Side-chain replacements in a minibinder against a DinB-like protein

The target was a DinB-like domain-containing protein from Gemmatimonadota.

Target sequence: MHSRLAELSAHLAHQRRILLDVASSVPADSWQTRPGDGDGWSVSEILEHLYRVERGAAAVLTKRIAKAREAGHPEETESGSVLGTLEQFRVSELDRKLVAPELVRPTENADRETVERWLAESRAALDAAIATGDGLALGTIRHTHLRFGELDLYQWLLFVAEHEKRHTAQLRDVARQLVPAS

Starting binder: EKSLFDRAVDEVETTDSDAAELFVQLLIFPGPADPEVIREVLERLNPEERQEFEEEIKKYLGSN

Backbone model:
Amino acid sequence: MHSRLAELSAHLAHQRRILLDVASSVPADSWQTRPGDGDGWSVSEILEHLYRVERGAAAVLTKRIAKAREAGHPEETESGSVLGTLEQFRVSELDRKLVAPELVRPTENADRETVERWLAESRAALDAAIATGDGLALGTIRHTHLRFGELDLYQWLLFVAEHEKRHTAQLRDVARQLVPAS
Amino acid sequence: EKSLFDRAVDEVETTDSDAAELFVQLLIFPGPADPEVIREVLERLNPEERQEFEEEIKKYLGSN
């Protein structure tokens, strides 16, 4: 696998490991419990939202890569890291107010087994998309983003990780409310 | 019944629809919208999808 995609895949796996470690600190019986007055998202709802975003990102990435290959898009010739290319947007920072659109907010509040299966499915779809892009110059395939302007496909992958990092911080807050320190 | 977002993702996965792709992109990334990009997306949606999308965008913009 090309070094840029290997780096992004490792970054995605690292963030997923942290996310799941935090979720696992909450007893399974409490995954559907909404904190506070019931206005916040439960563990399951946070993970459901991540599943929807990841599945959508994987679908878009797969389609754009397939179209680029059909068009004879150039092979990747650069090896520099792309991990810092979203820092100016502060995606992962929880103190920045970002409100999820209604259509991607969680609606199911499913049990642990169900939401873990959803996350495994969306990650498998994302990994498959990454594999289809191996060798392509993804840094020159761009999408218009409503908030961030034009993003290339490496930045698209990085967004999935940074978005998950943001919700991992949210998940830590939920875990603190549901599993008080003794 | 699947939500409009879930149906749009299915359409991206199974068809060559640029409108479904733009719709999915818009909903994944929260934040203020460029009016020209919104117009482009709306012009590519069928009337039913356009109405639901417009309602969602109004709610989103009103929360900023």

Binding was never measured, and all structures and outcomes here came from computational prediction.

For L4→Q, D10→N and E13→Y in the binder, the predicted verdict was little change. N10 and Y13 gave up their predecessors' salt bridges to target R55, while Q4 lost a marginal contact with target L103. In a shifted pose, the tyrosine lay against target A59 and T62, which may have compensated. The starting design remained the reference.

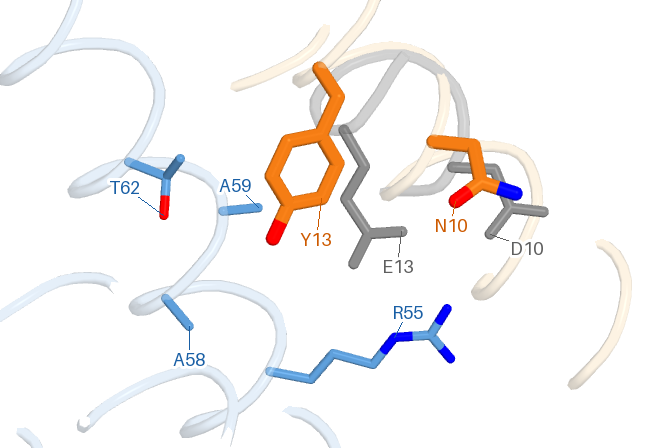
E13→Y and D10→N near target R55, A59 and T62, with old side chains gray, new ones orange and target residues blue. Only one of the repeated predictions is pictured each time, with dashes for its possible hydrogen bonds; the text goes by what most predictions agree on, which may be fewer bonds.

As for S17→N, the binder was predicted to bind about as well as before. This loop position lost its backbone hydrogen bond to target K63, which seemed dispensable. The replacement was not kept.

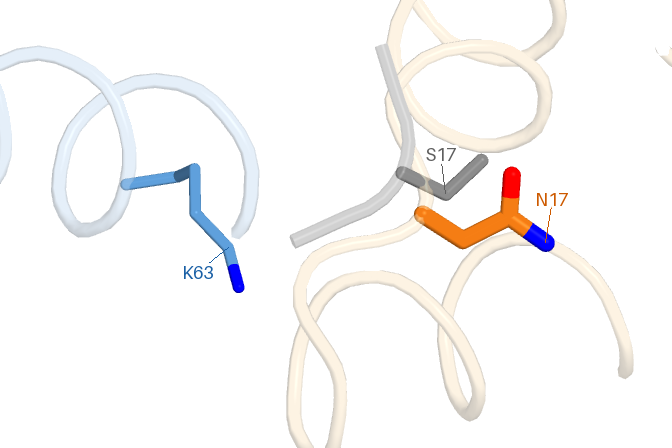
S17→N beside target K63.

Relative to the reference, D6→E was predicted to bind better. The longer acid in the first helix surrendered a salt bridge to target R52 and only grazed Y51. The pose shifted, however, and binder F5 left target V104 and gained Y51 and R55. That reseating of the ring plausibly explained the gain, and this variant became the reference.

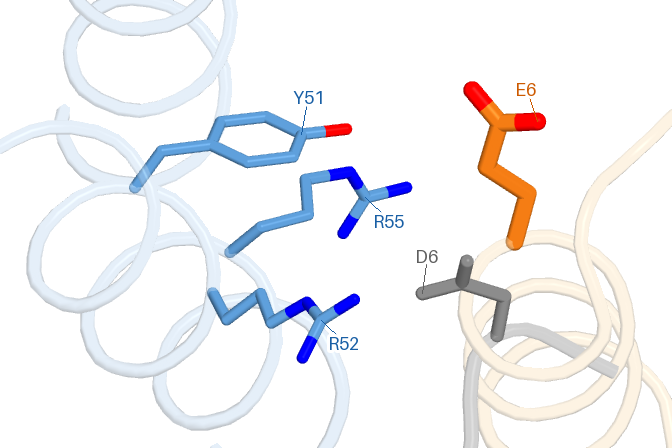
D6→E with target Y51, R52 and R55.

The variant carrying D16→H, Q25→Y and L27→G fell far below the reference in predicted binding and could not be docked reliably. Binder D16 had paired with target K63 and K67, Q25 had hydrogen-bonded to target H143 and the backbone of T144 and L146, and L27 had rested on target L103. Lost charge, disrupted hydrogen bonds or a helix loosened by glycine could each have contributed.

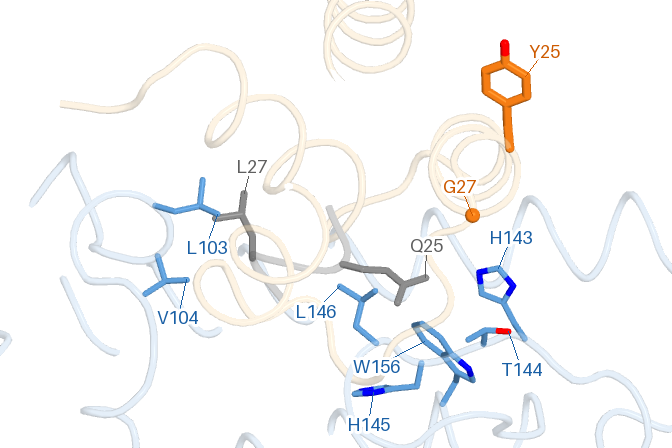
Q25→Y and L27→G laid onto the earlier pose, near target L103, H143, T144 and L146.

With F5→Q, V12→W and P30→A, predicted binding worsened sharply, again leaving no trustworthy pose. Binder F5 had lain against target Y51, R52 and R55, V12 against A59, and P30 against H163. Removing the phenyl ring or crowding the valine's site were both plausible causes, but could not be separated.

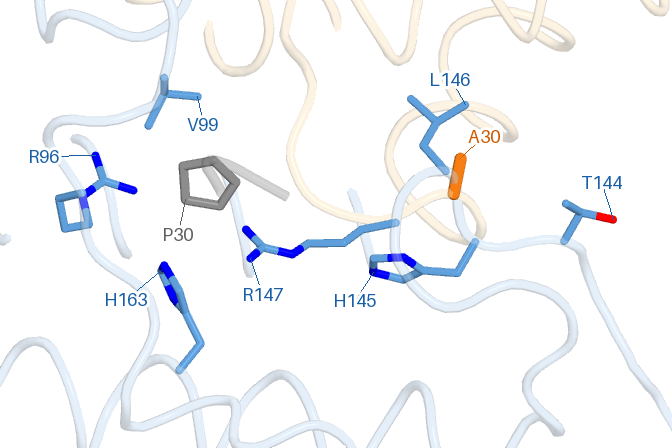
P30→A laid onto the earlier pose, near target L146, R147 and H163.

After T15→S, P30→Y, V37→A and Y60→F, the binder was expected to bind better. Where the second helix's proline had touched target H163, Y30 spread across the loop residues P101, L146 and R147 in a shifted pose. Binder S15 preserved a backbone hydrogen bond to target K63, while A37 and F60 lost contact with the target. The tyrosine's broad surface was an attractive explanation, though untested alone. All four replacements were carried forward.

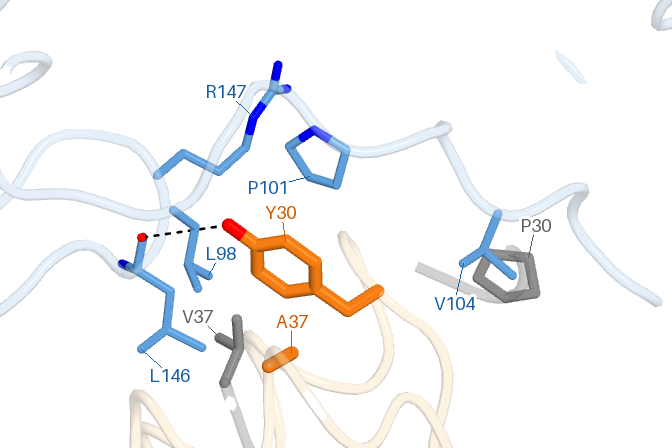
P30→Y and V37→A near target P101, L146 and R147, with the old binder laid onto the new pose.

Against this new reference, V9→Y, I28→M, F29→S and E36→K were predicted to bind far worse. Binder F29 had nestled among target H49, V53, H145, R147 and F159, whereas serine retained only R147. As the pose moved, binder M28 traded target R52 and V53 for G56, A57 and W156, Y9 added target G56 and A59, and K36 made no lasting contact. Emptying the phenylalanine's largely hydrophobic site seemed the likeliest cost.

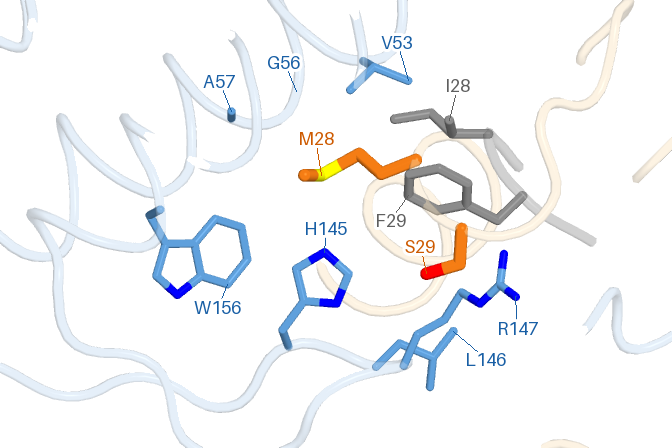
F29→S and I28→M with target V53, H145, R147 and W156.

A variant combining E6→D, Y30→R, E36→W and V41→E greatly underperformed the reference in the prediction. Binder R30 lost the tyrosine's contacts with target P101, L146 and R147, and E41 lost the valine's contact with L146. Binder D6 hydrogen-bonded to target Y51, and W36 found no partner. Charged side chains probably suited the proline and leucine surface poorly, though neither was isolated.

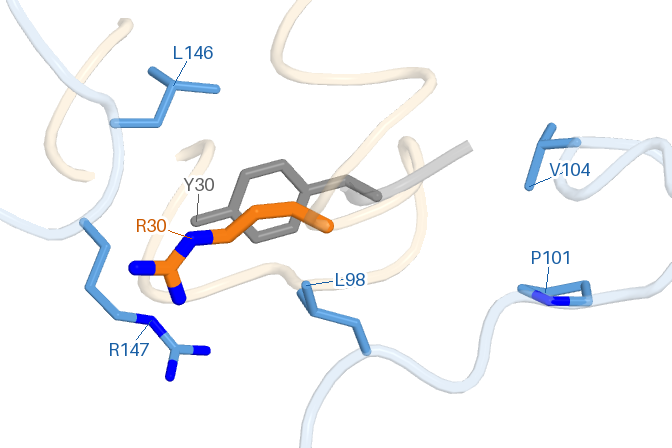
Y30→R near target P101, L146 and R147.

The computed verdict on R44→I was essentially no change. In the third helix, arginine had leaned on target T144, while isoleucine only brushed T144 and L146. The charge appeared unnecessary, and the reference stood.

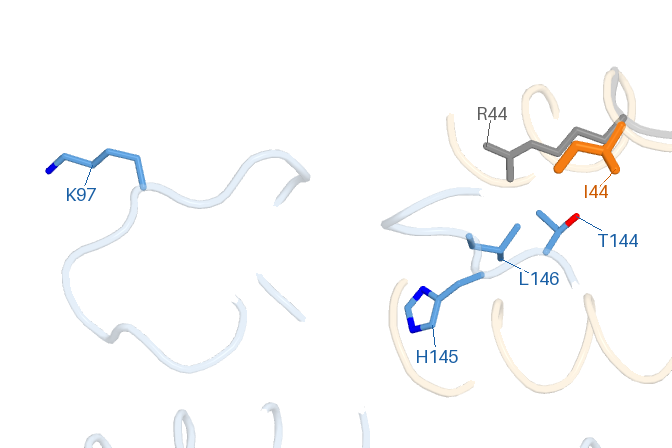
R44→I beside target T144 and L146.

As for E21→P, predicted binding was far weaker, with no dependable pose. The glutamate had formed salt bridges with target K63 and R64 and lain against V60 and H143. Proline removed both the charge and a backbone amide hydrogen in the second helix, so lost pairing and helix distortion could both have mattered.

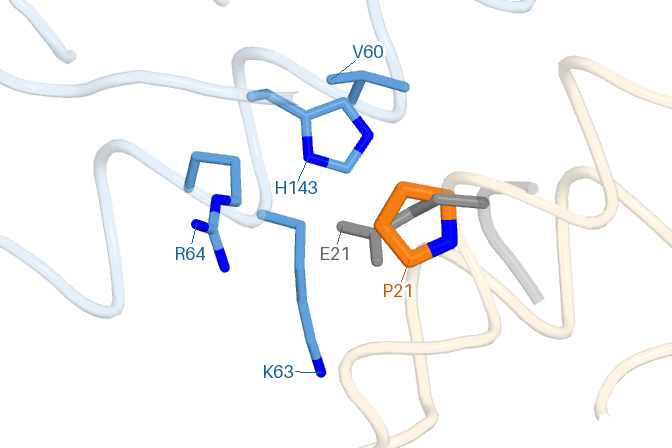
E21→P among target V60, K63, R64 and H143.

Compared with the reference, D18→T was predicted to bind better. At the start of the second helix, a salt bridge to target R64 gave way to a glancing contact. Meanwhile binder V12 reached target V60, and Q25 gained a hydrogen bond to target H143. Better seating of these residues may have outweighed the lost ion pair. The threonine was kept.

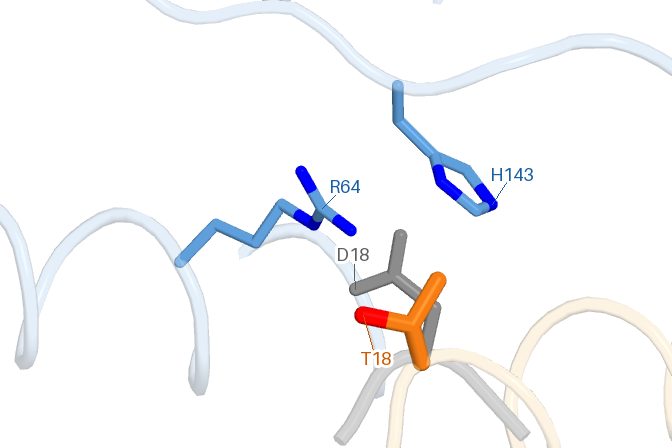
D18→T with target R64 and H143.

The variant with E56→L outperformed that reference in predicted binding and replaced it. Neither side chain, in the fourth helix, made steady contact with the target. Binder D16 gained packing against target K67, but several contacts with K63 disappeared, so the interface offered no clear explanation.

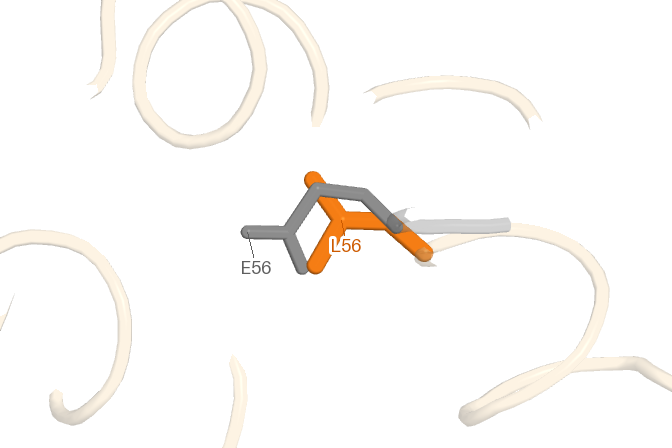
E56→L, with no target residue close enough to be drawn.

With F5→H, R44→M and F60→L, predicted binding held steady. Binder H5 lost target Y51 but stayed against R52 and R55 and hydrogen-bonded to the R52 backbone, suggesting that another flat ring could serve. Binder M44 still touched target L146 without the arginine's hydrogen bonds, and L60 remained out of contact. None was kept.

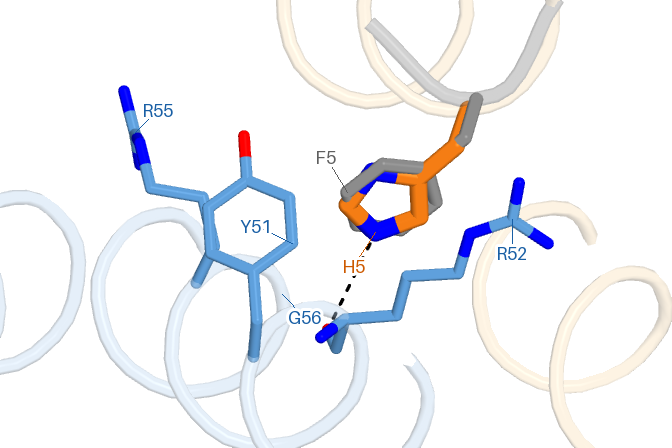
F5→H with target Y51, R52 and R55.

After E13→W, D16→Q and V24→N, the binder was expected to bind far worse and had no credible pose. Binder E13 and D16 had formed salt bridges with target R55 and K67 respectively, and V24 had grazed target G56. Since an earlier variant had tolerated tyrosine at position 13, losing that salt bridge alone seemed an insufficient explanation.

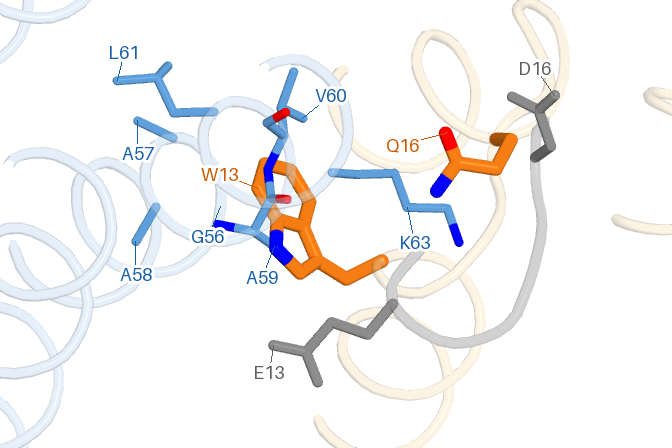
E13→W and D16→Q laid onto the earlier pose, near target A59, V60 and K63.

Relative to the reference, S3→F, V12→F and V24→Y were predicted to bind far worse. Binder F12 added target K63 and H143 to the valine's A59 and V60, but F3 and Y24 made no lasting contact. The pose shifted, separating binder E21 from target V60 and Q25 from target W156. The larger rings may have wedged the binder away from the target helix.

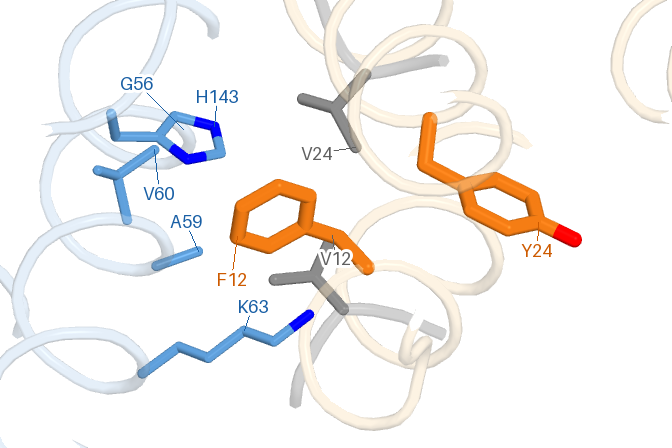
V12→F and V24→Y near target G56, A59, V60, K63 and H143.

The variant carrying S3→T, D34→N and E40→M surpassed the reference in predicted binding and was carried forward. Where glutamate in the third helix had only skimmed target L146, methionine settled against both P101 and L146, a sensible match for that nonpolar surface. Binder T3 still grazed target E108, N34 brushed target P101, and F29 gained a main-chain hydrogen bond with target V104. The methionine's own share remained unresolved.

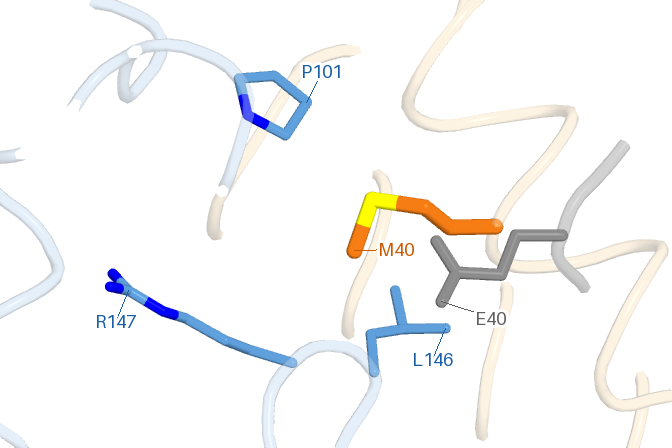
E40→M with target P101, L146 and R147.

For F5→E, the predicted verdict was a large loss. Glutamate formed a salt bridge with target R52 but gave up the ring's packing against Y51, R52 and R55, and binder V12 and E13 lost contacts along the same target helix. This site apparently valued a flat surface above a complementary charge. The replacement was discarded.

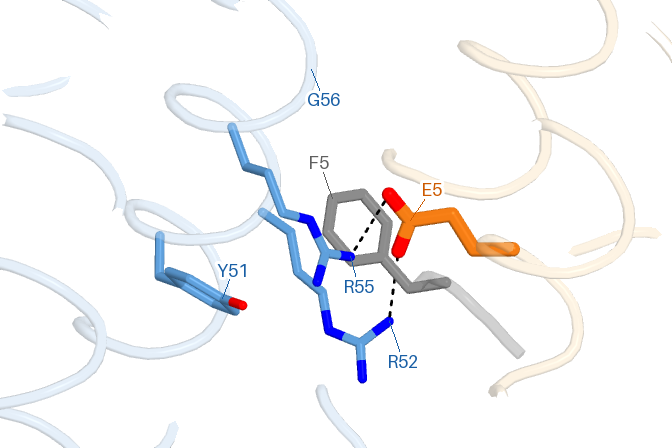
F5→E with target Y51, R52 and R55.

The best design therefore carried S3→T, D6→E, T15→S, D18→T, P30→Y, D34→N, V37→A, E40→M, E56→L and Y60→F. It was predicted to bind far better than the start, with a confidently modelled interface.

Final binder: EKTLFERAVDEVETSDSTAAELFVQLLIFYGPANPEAIRMVLERLNPEERQEFEELIKKFLGSN

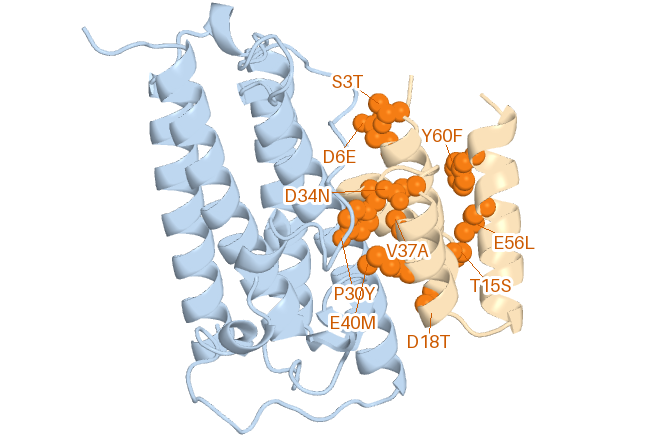
The final complex, with the target pale blue, the binder pale orange and side chains differing from the start as orange spheres.

Along the target's helical face, the predictions favored a ring at binder position 5 against Y51, R52 and R55, and glutamate at 21 beside V60, R64 and H143. These had the firmest support, from single replacements. Combined replacements also pointed to a compact valine at 12 and 24, aspartate at 16 facing target K67, glutamine at 25 hydrogen-bonding to the target's H143–L146 stretch, and phenylalanine at 29 against target H49, V53 and F159. Around target P101 and L146, they favored uncharged packing from binder Y30, M40 and V41, while position 44 tolerated several side chains.

The predictions argued against proline at binder position 21 and an acid at 5 and, less certainly, against bulky rings at 12 and 24, a small polar residue at 29, and charges at 30 and 41. Salt bridges were not uniformly worth preserving, since predicted binding improved when those at binder positions 6 and 18 were lost.